# Mutations in a minibinder against a Kazal-like domain

A loop leucine, surrounded by hydrophobic binder side chains, marked the site on the target, a Kazal-like domain-containing protein from a Crocinitomicaceae bacterium. All structures and effects on binding came from computational prediction, not measurement.

Target sequence: MKVLKSTLLGIATLIGIVSSCDKQKNNCVDTPTANSANCIDSTLIDLTGACIEVYDPVCGCNGETYSNSCHATTYGGVTSYTNGECCD

Starting binder sequence: SKEIEKLEKLLREYVKKEGLEDEEEEWMELVRKVARMMSKERIRGMIRIIEMMIEKPESNREAAKLFKNFLKKMAEGDPGAREAFRELMKAAMQ

The predicted pose of the binder on its target:
């Protein structure tokens, strides 16, 4: 009984996570738990920096999804992030 | 757009903080021109820089002069914008 429920739940969880978000957000990540008081360092920002325009999202410690890690650090000044989109 | 509205609000606050109200319309025209050339993520970055400068308690007219120069170079597509940005950041962080 537990094994059957775990196996079925495991498969459903993987499929459900990908598909239960009508939003396609089941593979999102939680905001990093690092000290949020030091999340933004404006001195890291370079508005003249060139970032590749590839969608490879990261979830910044400020709870914002950025297009990729370059956008998070170079434009956002984010000091830590996790690969993947932030959960809503 | 929300980002541009916030940018304009903060820029007016910055101009007032630095005692540059006589130049406010010039600043607003310049920042609007530059913002139209920027992605939303870059606009948010400029917002954060302005917030950093506003949070400093003392006036910093050197940083203000460098900020306007940076905006002018950005608006013109001048390759010197990168160096102008570095000079702004050095002044703003002191």
């Amino acid at each position: 009984m537990k094994v059957l429920k775990s196996t079925l739940l495991g498969i459903a969880t993987l499929i459900g996570i990908v598909s239960s978000c009508d939003k396609q957000k089941n593979n999102c990540v939680d905001t990093p738990t690092a000290n949020s008081a030091n999340c933004i360092d404006s001195t890291l920002i370079d508005l003249t920096g060139a970032c590749i325009e590839v969608y490879d999202p990261v979830c910044g410690c400020n709870g914002e999804t950025y297009s990729n890690s370059c956008h998070a650090t170079t434009y956002g000044g984010v000091t830590s992030y996790t690969n993947g989109e932030c959960c809503d | 757009s929300k980002e541009i509205e916030k940018l304009e609000k903060l820029l007016r606050e910055y101009v007032k903080k630095e005692g540059l109200e006589d130049e406010e319309e010039e600043w607003m025209e310049l920042v609007r021109k530059v913002a139209r050339m920027m992605s939303k993520e870059r606009i948010r970055g400029m917002i954060r820089i302005i917030e950093m400068m506003i949070e400093k308690p003392e006036s910093n007219r050197e940083a203000a002069k460098l900020f306007k120069n940076f905006l002018k170079k950005m608006a013109e597509g001048d390759p010197g914008a990168r160096e102008a940005f570095r000079e702004l950041m050095k002044a703003a962080m002191q």

In the 94-residue binder, Met38, Met46, Ile49, Phe70 and Phe85 enclosed that leucine, target Leu47. Binder helix 3 also reached a polar patch around target Glu64, Ser67 and His71. Each mutant was built from and compared with the template, the best binder up to that point.

## Arg44Lys + Ile49Leu

In helix 3, binder Arg44 grazed target Glu64, while Ile49 packed against target Ile45 and Leu47. With both mutations, the binder was predicted to rank below the template. Lys44 formed a salt bridge with target Glu64 and Leu49 kept its partners, but binder Met52 left target Ser42. Leucine's different branching may have disturbed the packing, although neither mutation was isolated.

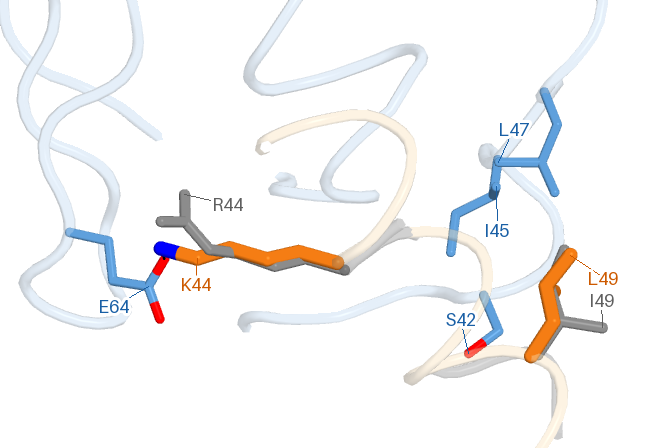
Arg44Lys + Ile49Leu near target Ser42, Ile45, Leu47 and Glu64, with old side chains gray, new ones orange and target residues blue. Here and below, any dashes link polar atoms that lie close in one sampled model; some don't hold up in repeat predictions, and the text doesn't count them.

## Ile49Tyr

Binder Ile49, lying against target Ile45 and Leu47, became tyrosine. The mutant's computed affinity was far lower than the template's. No reliable pose emerged; possibly a ring bearing a polar hydroxyl fitted this hydrophobic patch poorly.

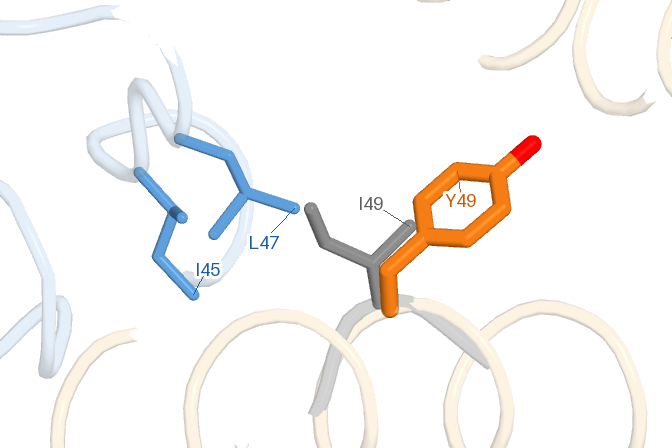
Ile49Tyr laid onto the template's pose, beside target Ile45 and Leu47.

## Glu41Asp

Binder Glu41, in helix 3, contacted target Tyr66 and His71 and hydrogen-bonded to His71 and to Ser67's side chain and backbone. Following Glu41Asp, predicted binding was greatly enhanced, and this mutant became the template. Aspartate kept those contacts, while binder Arg44 settled against target Glu64 and Tyr66 and bonded to the Thr65 backbone. The shorter side chain probably drew the helix toward this target strand.

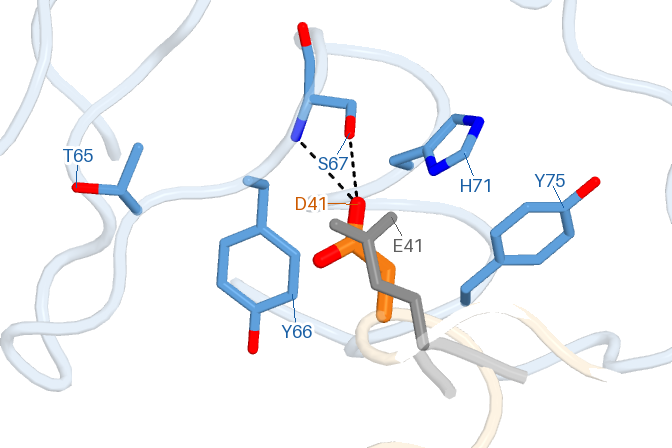
Glu41Asp with target Tyr66, Ser67 and His71.

## Asp41Ile

Isoleucine replaced binder Asp41, the hydrogen-bond partner of target Ser67 and His71. Checked in silico, it looked like a major downgrade. Ile41 rested on target Tyr66 and Tyr75 without those bonds, and binder Arg42 lost its bonds to target Gly49 and Tyr75. Hydrophobic contact apparently could not replace the polar network.

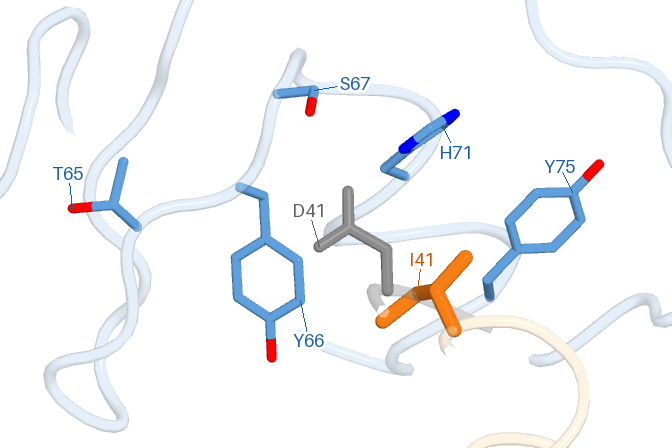
Asp41Ile with target Tyr66, Ser67, His71 and Tyr75.

## Arg44Ile

Binder Arg44 now formed a salt bridge with target Glu64, besides contacting Thr65 and Tyr66. Isoleucine there gave a looser predicted binder than the template. It only brushed target Glu64 and Tyr66, presumably lacking the reach and charge to hold the strand.

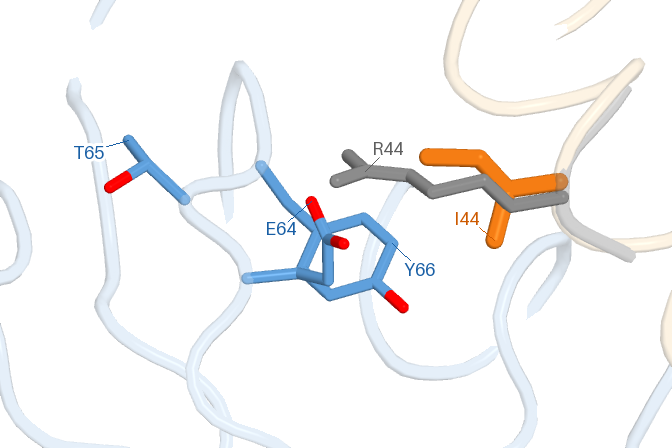
Arg44Ile facing target Glu64, Thr65 and Tyr66.

## Met46Leu

Binder Met46, in helix 3, lay against target Leu47. With leucine, the binder was predicted to rank alongside the template, which was retained. The contact persisted, suggesting that either hydrophobic side chain sufficed.

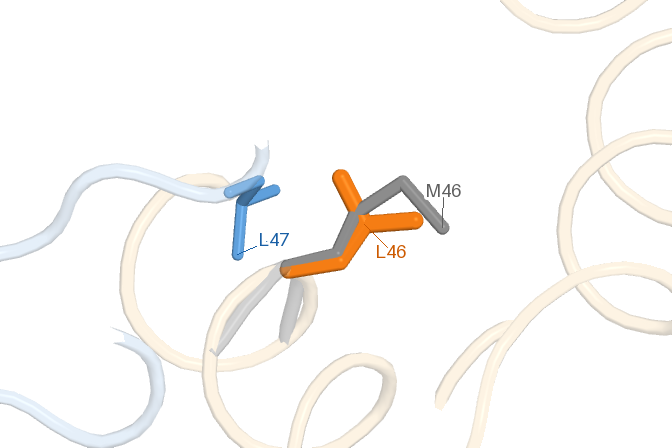
Met46Leu beside target Leu47.

## Arg42Met

Binder Arg42, in helix 3, hydrogen-bonded to the target backbone at Leu47 and Gly49, and both touched and bonded to Tyr75. The methionine mutant's computed affinity was about the same, and the template stood. Met42 kept only the packing against target Tyr75, so the hydrogen bonds seemingly added little net benefit.

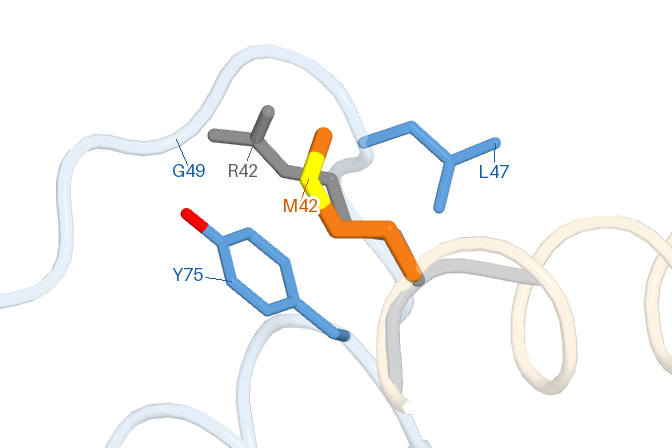
Arg42Met with target Leu47, Gly49 and Tyr75.

## Arg44Trp + Arg82Tyr

Binder Arg44 held the target strand from Glu64 to Tyr66, and Arg82, in helix 5, touched target Thr48. Following both mutations, predicted binding was sharply reduced. Trp44 found no stable contact, and Tyr82 merely grazed target Asp46 and Thr48. Losing the strand contacts probably contributed, though the two effects were not separated.

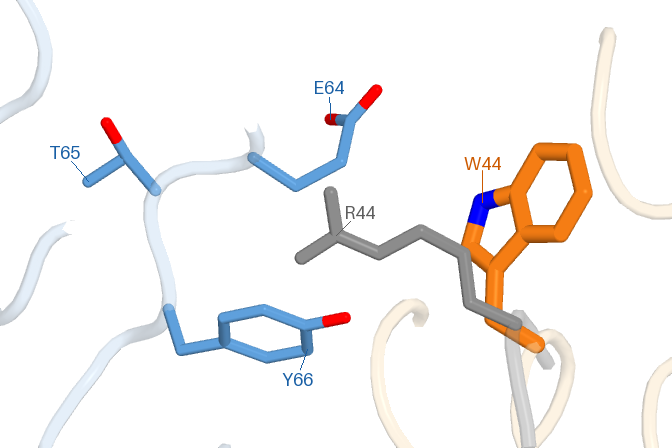
Arg44Trp with target Glu64, Thr65 and Tyr66.

## Arg44Lys + Arg48Asn

Binder Arg44 paired with target Glu64, while Arg48, a helical turn away, contacted target Ile40 and Ile45 and bonded to Ser42. In silico, the double mutant looked like an upgrade, and it became the template. Lys44 preserved the strand contacts, and Asn48 touched target Ile40 and bonded to the Gly76 backbone. Binder Met89 and Met93 gained contact with target Ser42, although binder Glu3 approached the like-charged target Glu64. The smaller Asn48 may have allowed closer seating, but neither mutation could be credited alone.

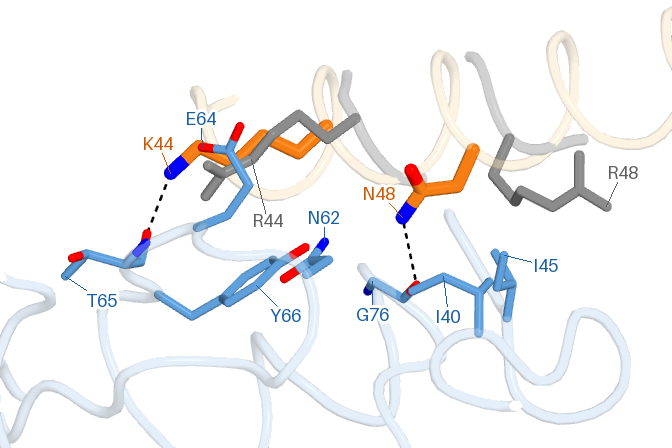
Arg44Lys + Arg48Asn with target Ile40, Glu64, Tyr66 and Gly76.

## Asp41Asn

Binder Asp41, bonded to target Ser67 and His71, was exchanged for its neutral amide. The result was a far looser predicted binder. Asn41 made the same contacts, and only binder Met89's contact with target Ser42 disappeared. The contacts explained little, suggesting that the negative charge itself mattered.

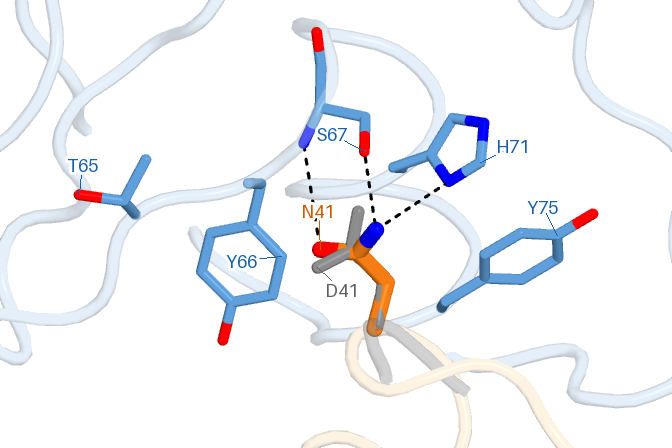
Asp41Asn beside target Tyr66, Ser67 and His71.

## Arg82Ser

In this template, binder Arg82 formed a salt bridge with target Asp46 and hydrogen bonds with Thr48. With serine, the binder was predicted to rank level with the template, which was kept. Ser82 still touched and bonded to target Thr48, so the salt bridge appeared dispensable.

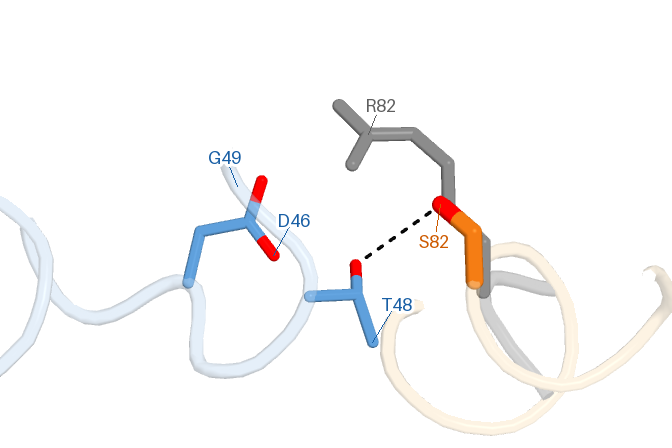
Arg82Ser with target Asp46, Thr48 and Gly49.

## Arg42Met + Lys44His

Binder Arg42 bonded to target Leu47, Gly49 and Tyr75, and Lys44 engaged target Glu64, Thr65 and Tyr66. The double mutant's computed affinity was much lower. Met42 retained only packing with target Tyr75, and His44 only packing with target Glu64. Because Arg42Met had been neutral in the previous template, the shorter, mostly uncharged histidine was the likelier cause.

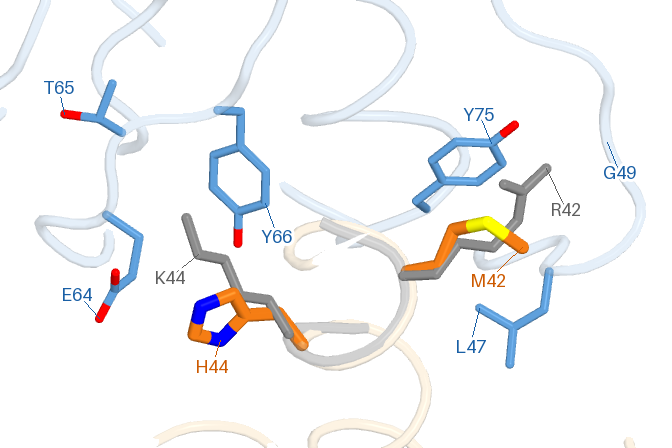
Arg42Met + Lys44His with target Leu47, Glu64, Tyr66 and Tyr75.

## Gly45Met

Binder Gly45, in helix 3, made glancing contact with target Ile45, Leu47, Tyr75 and Gly76. Following Gly45Met, predicted binding was greatly reduced. The complex could not be modelled with confidence, plausibly because a long side chain had no room here.

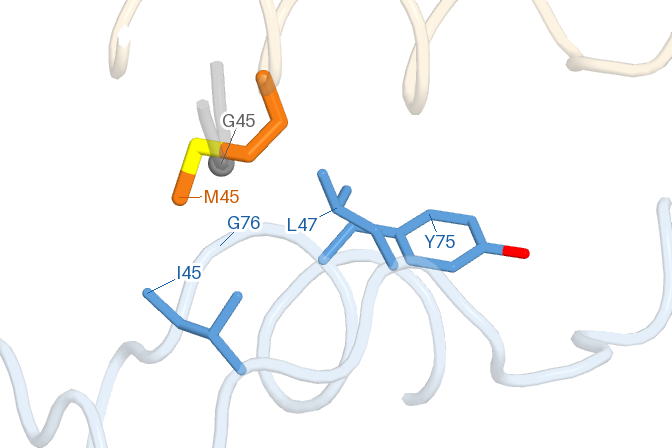
Gly45Met among target Ile45, Leu47, Tyr75 and Gly76.

## Asp41Glu + Arg82Glu

Binder Asp41 bonded to target Ser67 and His71, and Arg82 to target Asp46 and Thr48. Checked computationally, glutamate at both looked like a large downgrade. Glu41 kept its partners, but Glu82 only leaned on target Thr48, and binder Lys44 lost target Thr65 and Tyr66. Either extra length at position 41 or repulsion from target Asp46 could have contributed.

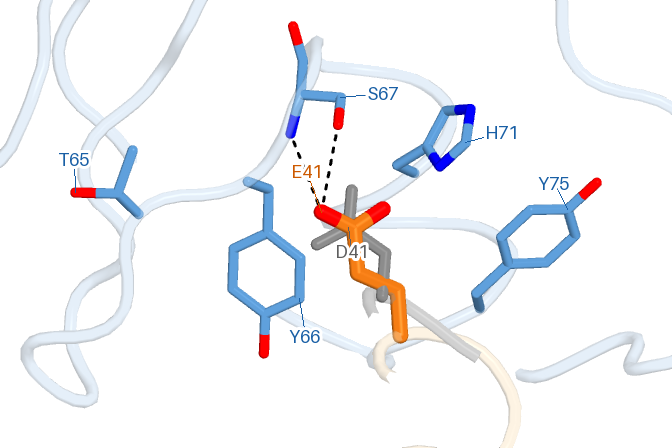
Asp41Glu with target Thr65, Tyr66, Ser67 and His71.

## Asp41Phe + Arg82Tyr

Aromatic residues replaced the same binder pair, the partners of target Ser67 and His71 and of target Asp46 and Thr48. The resulting binder was modelled as much looser. Phe41 lay against target Tyr66, Ser67, His71 and Tyr75 without hydrogen bonds, Tyr82 hardly reached the target, and binder Lys44 again lost strand contacts. Broader packing seemingly did not make up for the polar losses.

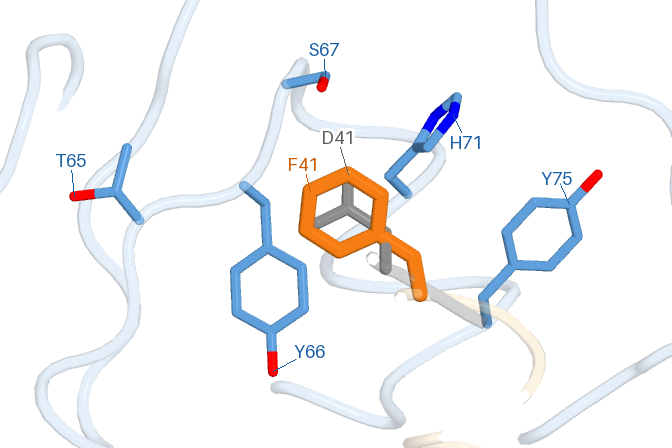
Asp41Phe with target Tyr66, Ser67, His71 and Tyr75.

## Asp41Glu

Binder Asp41, facing target Ser67 and His71, was lengthened on its own. With glutamate, the binder was predicted to rank far below the template. Glu41 kept the local bonds, but binder Lys44 lost its packing with target Glu64 and its bond to Thr65. One extra methylene thus sufficed, probably by holding the helix away from the strand.

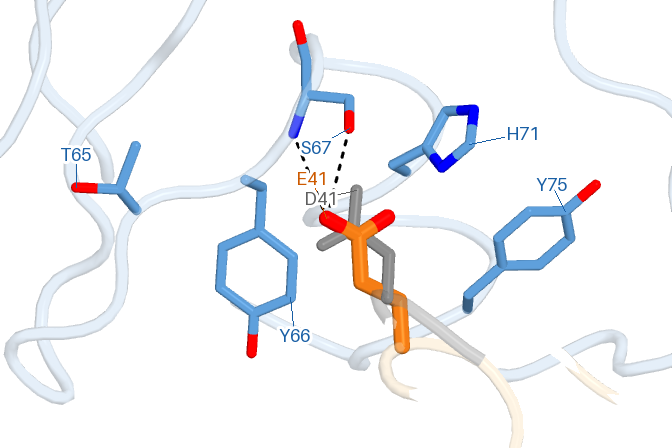
Asp41Glu beside target Thr65, Tyr66, Ser67 and His71.

## Ile49Phe + Met93Leu

Binder Ile49 contacted target Ile45 and Leu47, and Met93, in helix 5, contacted target Ser42 and Thr43. The mutant's computed affinity was essentially unchanged, and the template stayed. Phe49 only skimmed target Ile45, Leu93 kept target Thr43, and binder Phe70 gained target Thr48. The generally thinner contacts did not explain this tolerance.

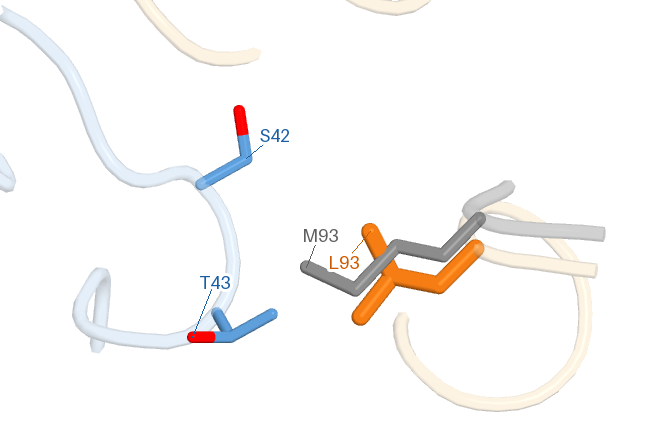
Met93Leu near target Ser42 and Thr43.

## Gly45Ser

Binder Gly45, close to target Ile45, Leu47, Tyr75 and Gly76, received a small polar side chain. Following Gly45Ser, predicted binding was strongly reduced. Ser45 touched target Tyr75 and bonded to its backbone, while binder Arg42 lost its bonds to target Gly49 and Tyr75. Even serine apparently crowded this spot.

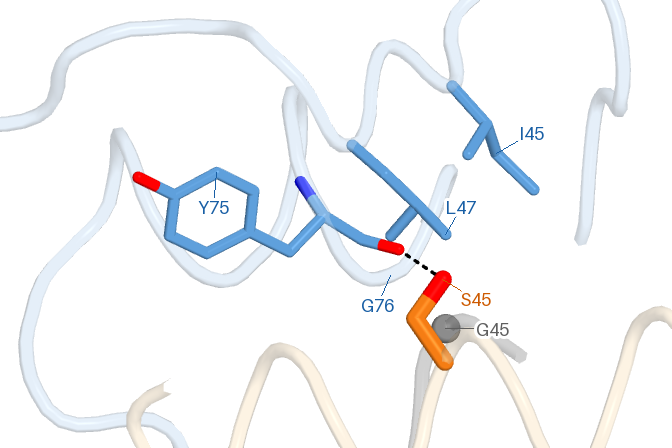
Gly45Ser among target Ile45, Leu47, Tyr75 and Gly76.

## Final design and target preferences

The best design carried Glu41Asp + Arg44Lys + Arg48Asn. It was predicted to bind far better than the starting binder, with a confidently modelled interface.

Final binder sequence: SKEIEKLEKLLREYVKKEGLEDEEEEWMELVRKVARMMSKDRIKGMINIIEMMIEKPESNREAAKLFKNFLKKMAEGDPGAREAFRELMKAAMQ

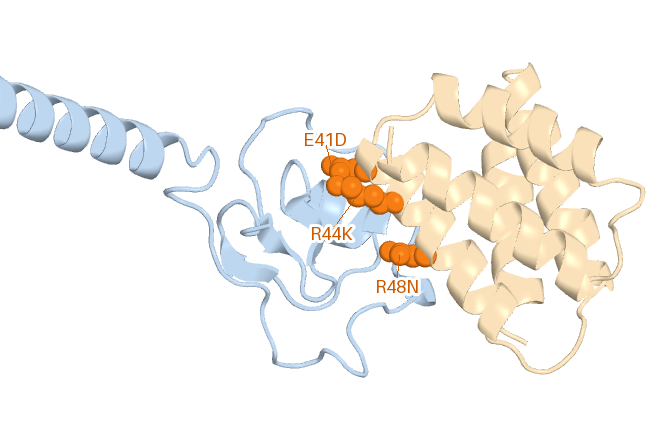
The final complex, with the target pale blue, the binder pale orange and side chains that differ from the start as orange spheres.

The predictions favored a binder whose helix 3 sat close to the target. That meant a short, negative aspartate at binder position 41 for target Ser67 and His71, a long, positive lysine or arginine at 44 for the target strand at Glu64, and glycine at 45. Binder Asn48 was favored together with Lys44. Around target Leu47, the favored design kept hydrophobic binder residues, including Ile49, Phe70 and Phe85, with methionine or leucine serving at 46. Binder positions 42 and 82 were more permissive, accepting methionine and serine, respectively.

In the binder, the predictions argued against longer or uncharged residues at 41, hydrophobic or aromatic residues at 44, even a small side chain at 45, and tyrosine at 49.